Reading a nanobody interface with Shewanella nitrate reductase

The starting design is a 118-residue nanobody set against a mostly helical patch of nitrate reductase from Shewanella, possibly a single domain of the enzyme.

Target sequence: MAIDQLQQGQAKRLSLLWLWLQQDETRLAALMVCQKVMQQQGITDWLISAGFIRNLIWDNLHSMTSQPLNDIDVIYWRDNNPSSAEDQAIEALLVKQIALPWSVKNQARMHLRNGDMPYISCADAMSFWPEKQTAIGVKLASIDDLTSAEFQLQVTSVFGLSCLFDLSLSPNPKRDKAIFNHRVSQKGWLIHYSKLLVTE

Starting nanobody: EVQLVESGGGLVQPGGSLRLSCAASDYILSRYIIGWYRQAPGKGREFVAAIFRIGFKKYADSVKGRFTISRDNSKNTVYLQMNSLRAEDTAVYYCAAINFGGEILVYWGQGTQVTVSS

Numbering is sequential along each chain and follows no antibody scheme. Every structure and outcome here is computed, so effects on binding are informed guesses and not measurements.

The binder's CDR2 lies along a target helix: F52 rests on E25, L28 and M32, F56 rests on A29, M32 and V33, and R53 forms a salt bridge with E25. A neighbouring target loop offers D144 to binder K58 and D145 to framework Y37. From CDR3, F100 sits among target Q22, L28, L146 and F151. Each mutant is compared with the baseline, the best design up to that point.

1. What happens with F100R + E103P in CDR3? The mutant is a better predicted binder and becomes the baseline. R100 gives up the phenylalanine's contact with target L28 but still lies against Q22, L146 and F151, and it adds hydrogen bonds to Q22 and to the backbone of L146 and F151. Arginine plausibly suits the site by pairing a long stalk with a polar tip. Position 103 has no lasting target contact before or after, but proline may stiffen the loop, so neither mutation can take sole credit.

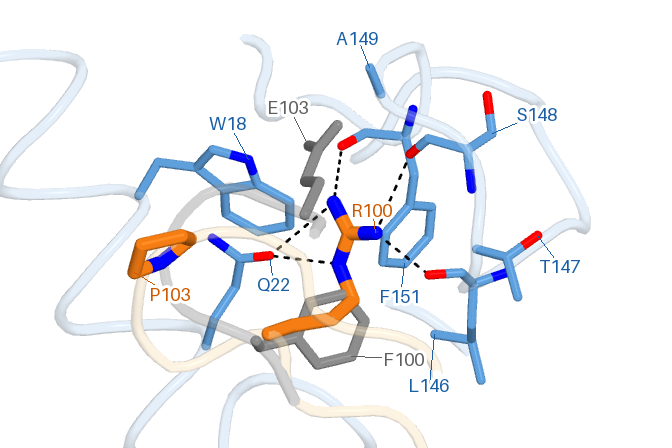
F100R + E103P near target Q22, L146 and F151, with old side chains gray, new ones orange and target residues blue. Throughout, dashed lines are the polar contacts of just the one model drawn; a bond that most other predictions lack is treated as absent in the text.

2. Does I104T, further along CDR3, matter? Predicted binding is about the same, and the baseline stays. Neither isoleucine nor the smaller, polar threonine holds a steady contact with the target in this pose.

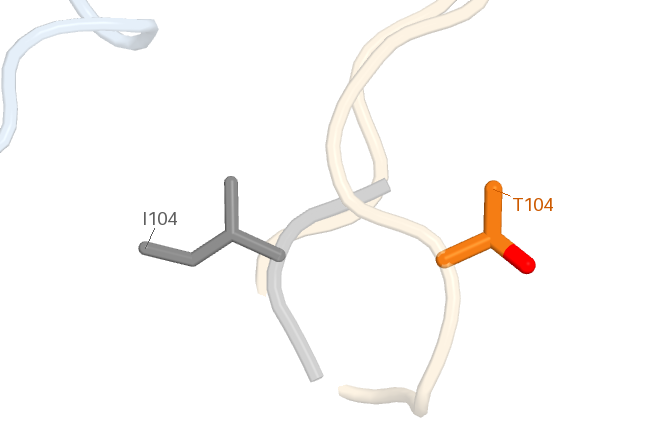
I104T, with the old binder overlaid on the new pose and no target residue near enough to draw.

3. How does K58Y + R100F fare? It is level with the baseline in predicted affinity and is not kept. In CDR2, Y58 trades the salt bridge to target D144 for contact with K36 and I143, including a hydrogen bond to the I143 backbone. F100 lacks arginine's hydrogen bonds but covers target Q22, L28 and F151. A gain at one position may offset a loss at the other.

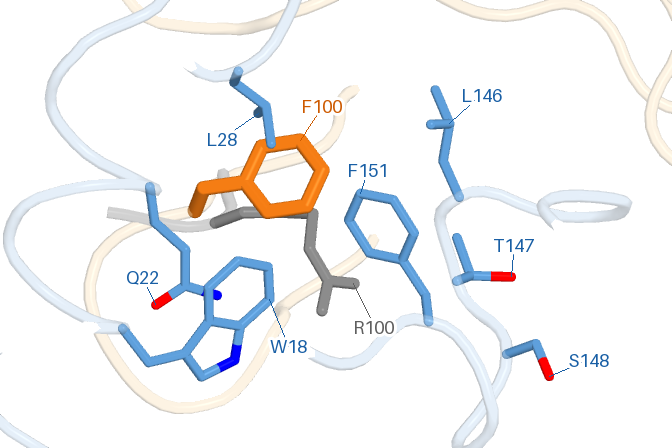
R100F among target Q22, L28, L146 and F151.

4. And F52W + R100S? This is a far poorer predicted binder, and it is dropped. No reliable pose emerges. In the baseline, binder F52 fits against target E25, L28, M32 and L146, where tryptophan might be too bulky, while serine would fall short of arginine's partners. The pair cannot tell us which matters.

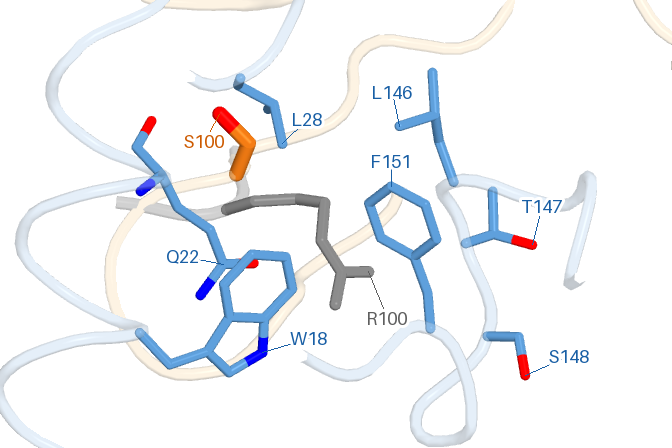
R100S near target Q22, L146 and F151, with the mutant placed on the baseline's pose.

5. What of R100L + G102A? Expected affinity hardly moves, so the baseline stands. L100 loses the hydrogen bonds yet still presses on target Q22, L146 and F151, suggesting that nonpolar bulk can serve here. A102, like the glycine before it, only grazes target L19.

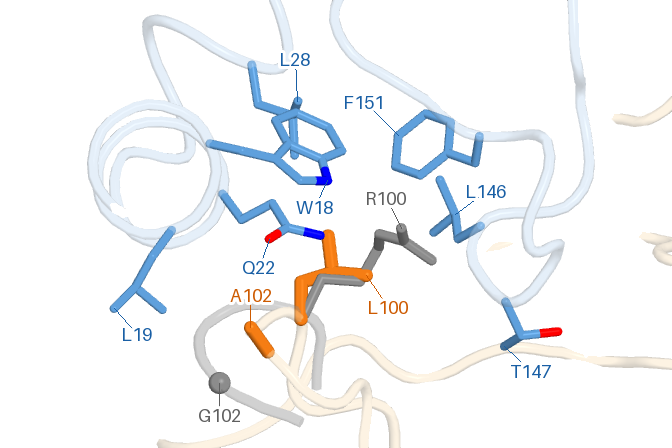
R100L + G102A beside target L19, Q22, L146 and F151.

6. What does R100S do alone? It is expected to reduce affinity sharply and is rejected. Again the binder finds no dependable pose. Serine is probably too short either to fill the space between target Q22, L146 and F151 or to reach arginine's hydrogen-bond partners. Since this suffices to explain mutant 4, the effect of F52W remains unknown.

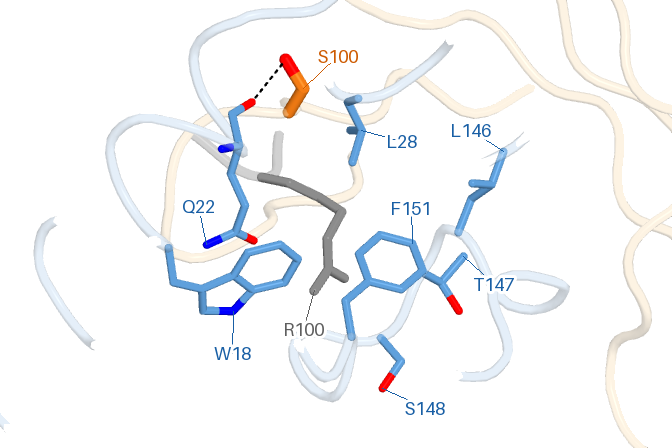
R100S with target Q22, L28, L146 and F151.

7. Where does Y59L + R100H land? It is a much poorer predicted binder and is set aside. H100 still hydrogen-bonds to target Q22 and the L146 backbone, but no longer packs against L146. In CDR2, L59 loses tyrosine's faint touch on target K36, and framework Y37 and W108 slip off target T147. These modest changes do not fully explain so large a drop.

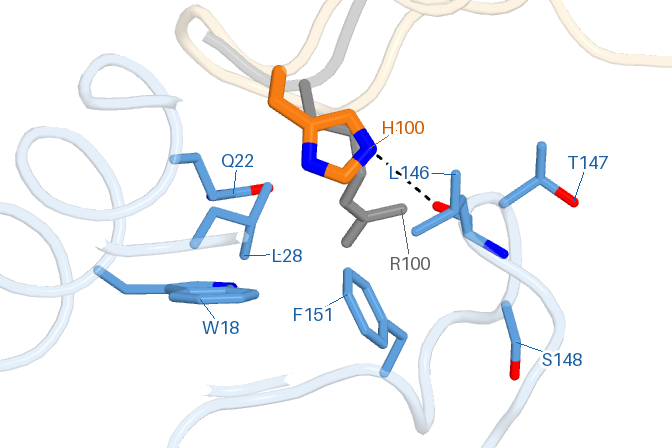
R100H facing target Q22, L146 and F151.

8. How about I33M + R100T? The pair is expected to reduce affinity greatly and is discarded. The prediction yields no trustworthy pose. I33, in CDR1, only brushes target E25, L28 and L146 in the baseline. Threonine is short like serine, making position 100 the likelier cause, though methionine cannot be cleared.

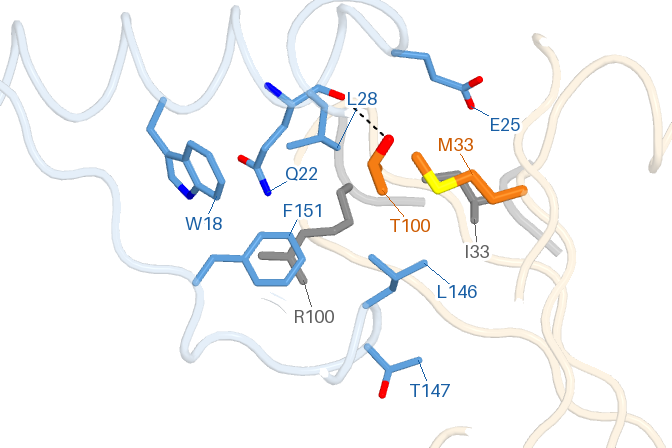
I33M + R100T near target Q22, E25, L28 and L146.

9. Does Y59S change anything? Predicted binding is essentially unchanged, and the baseline is retained. The binder loses only its marginal contact with target K36. The tyrosine thus looks dispensable, which points toward histidine in mutant 7, although leucine need not behave like serine.

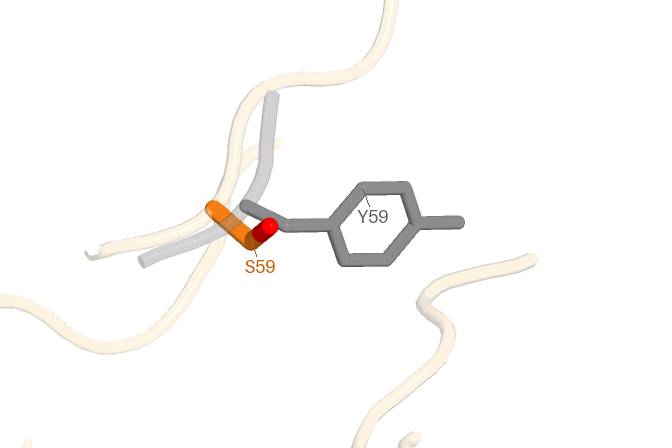
Y59S, with no target residue within drawing range.

10. What follows from G101T in CDR3? The mutant is a poorer predicted binder and goes no further. The backbone hydrogen bond to target Q23 survives, but binder R100 stops packing on L146 and binder F52 leaves L28. Glycine may allow a loop shape that branched threonine resists.

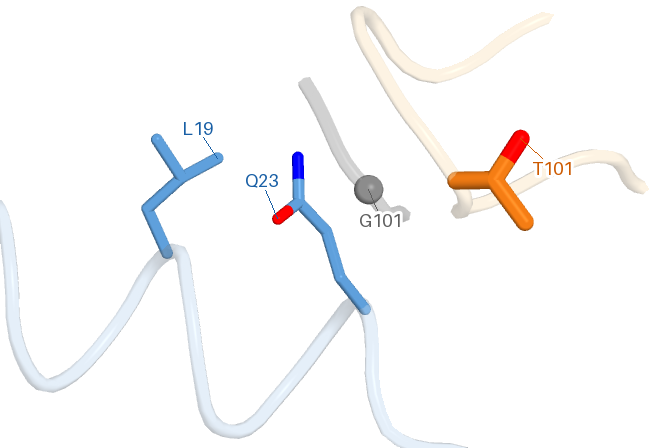
G101T next to target L19 and Q23.

11. What if K58E reverses a charge in CDR2? Expected affinity stays about even, and the mutation is not adopted. Lysine touches target M32 and pairs with D144, whereas glutamate pairs with target K36. With both charges nearby, one salt bridge apparently substitutes for another.

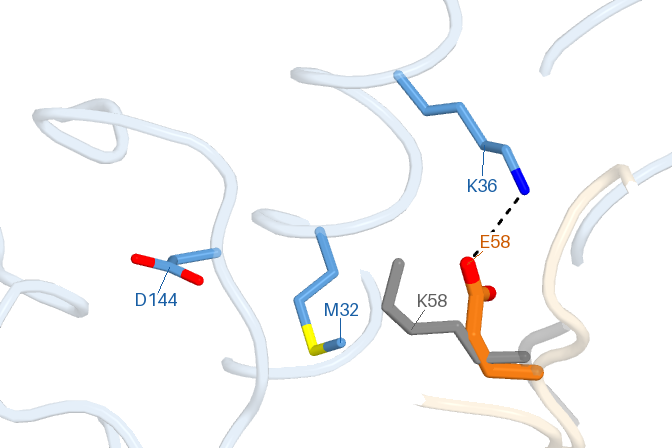
K58E with target M32, K36 and D144.

12. What comes of N99R + G102L in CDR3? Together they are expected to enhance affinity, and both enter the baseline. L102 packs against target L19, which glycine scarcely reaches, while position 99 has no steady target contact either way. Binder Y37 gains a hydrogen bond to the L146 backbone, though binder I54 and G101 lose theirs to E25 and Q23. Burying leucine against leucine is the natural explanation, but R99 may help indirectly.

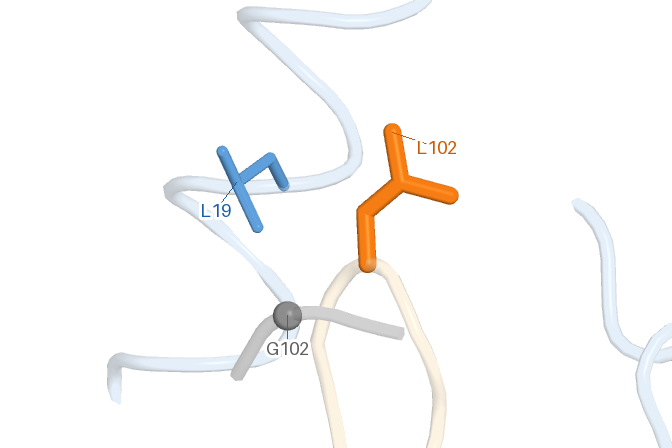
G102L beside target L19.

13. How does K58L + R100F compare? It is a poorer predicted binder, so the baseline holds. L58 touches target I143 and L146 but gives up M32 and the D144 salt bridge. F100 packs broadly, from target Q22 to F151, without arginine's hydrogen bonds, and binder Y37 loses its bonds to D145 and L146. Perhaps leucine compensates less than tyrosine does in mutant 3, though the baselines differ.

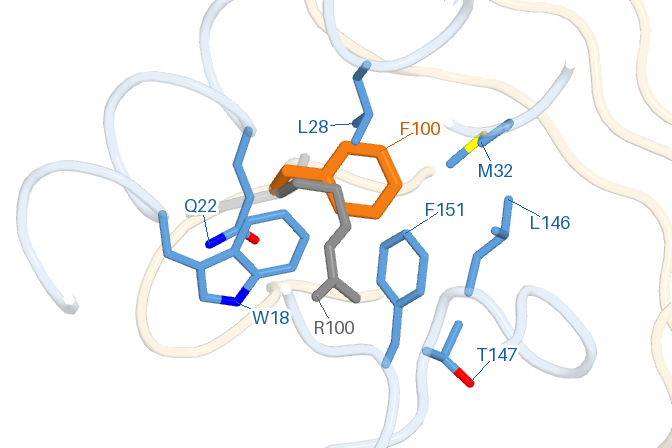
R100F amid target Q22, L28, M32, L146 and F151.

14. What is the effect of R53A in CDR2? Predicted affinity is much the same, and arginine stays. Alanine loses the packing and salt bridge with target E25 but keeps the backbone hydrogen bond, and binder I54 regains its own. The main chain seems to do the important work here.

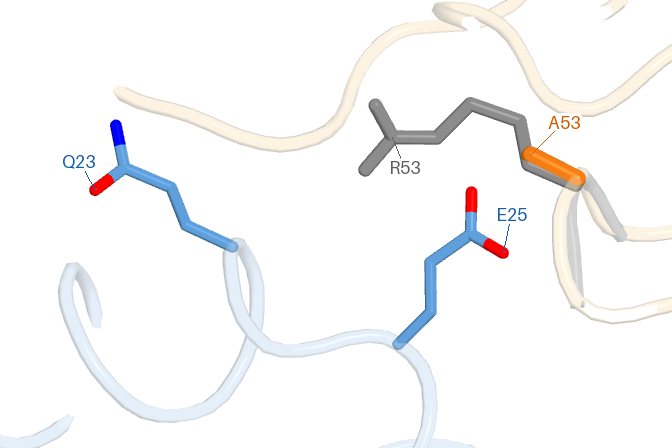
R53A near target Q23 and E25.

15. And K58W? This mutant is a better predicted binder and becomes the baseline. Tryptophan abandons target D144 and spreads over M32, V33, K36 and I143, while binder I54 recovers its hydrogen bond to E25. As a lone mutation it earns the credit, probably because its broad ring covers nonpolar surface that lysine cannot.

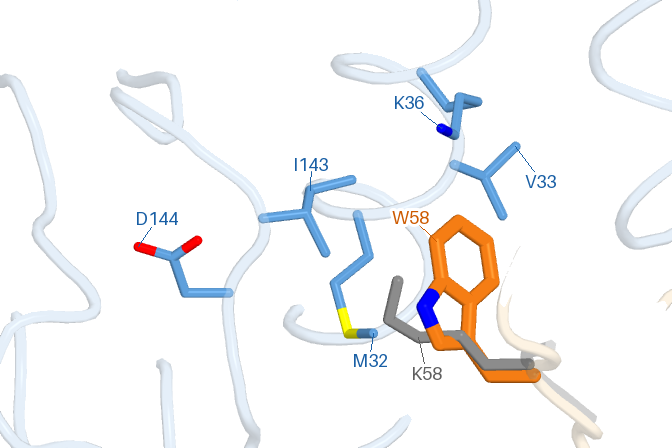
K58W with target M32, V33, K36, I143 and D144.

16. What do we get from F52S + R100K? The result is a far poorer predicted binder, with no credible pose, and it is not kept. Serine removes the ring resting on target E25, L28, A29, M32 and L146. Lysine preserves arginine's charge but lacks the flat, branched tip suited to bonding with Q22 and the backbone of L146 and S148. Either loss could be responsible.

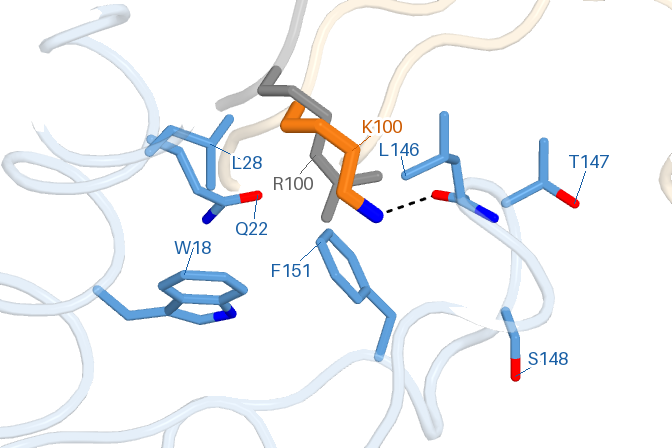
R100K near target Q22, L146, S148 and F151.

The best design overall is mutant 15, carrying K58W + N99R + F100R + G102L + E103P. It is a far better predicted binder than the start, and its interface is modelled with confidence.

Final nanobody: EVQLVESGGGLVQPGGSLRLSCAASDYILSRYIIGWYRQAPGKGREFVAAIFRIGFKWYADSVKGRFTISRDNSKNTVYLQMNSLRAEDTAVYYCAAIRRGLPILVYWGQGTQVTVSS

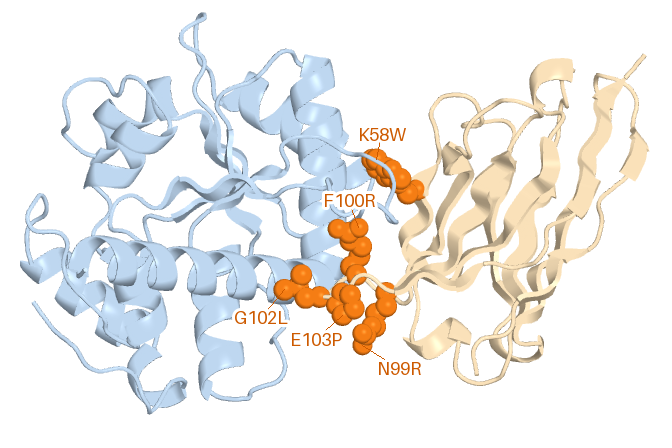
The final complex, target pale blue and binder pale orange, with side chains that differ from the start as orange spheres.

So what does this target want? The predictions favor a substantial side chain at binder position 100, between target Q22, L146 and F151. Arginine supplies both packing and hydrogen bonds, while leucine and phenylalanine can be tolerated. Serine should be avoided, and threonine, histidine and lysine are suspect, though each appears only alongside another mutation.

They also favor tryptophan at binder 58, over target M32, V33, K36 and I143, and probably leucine at 102 against target L19. Binder F52 and F56 cover the helix, the backbone at 53 and 54 holds target E25, and Y37 holds D145. These are sensible to keep, although none of those contacts is tested in isolation. Glycine is preferred to threonine at 101. The salt bridges from binder 53 and 58 appear expendable, so the predictions favor covering this surface closely over simply matching its charges.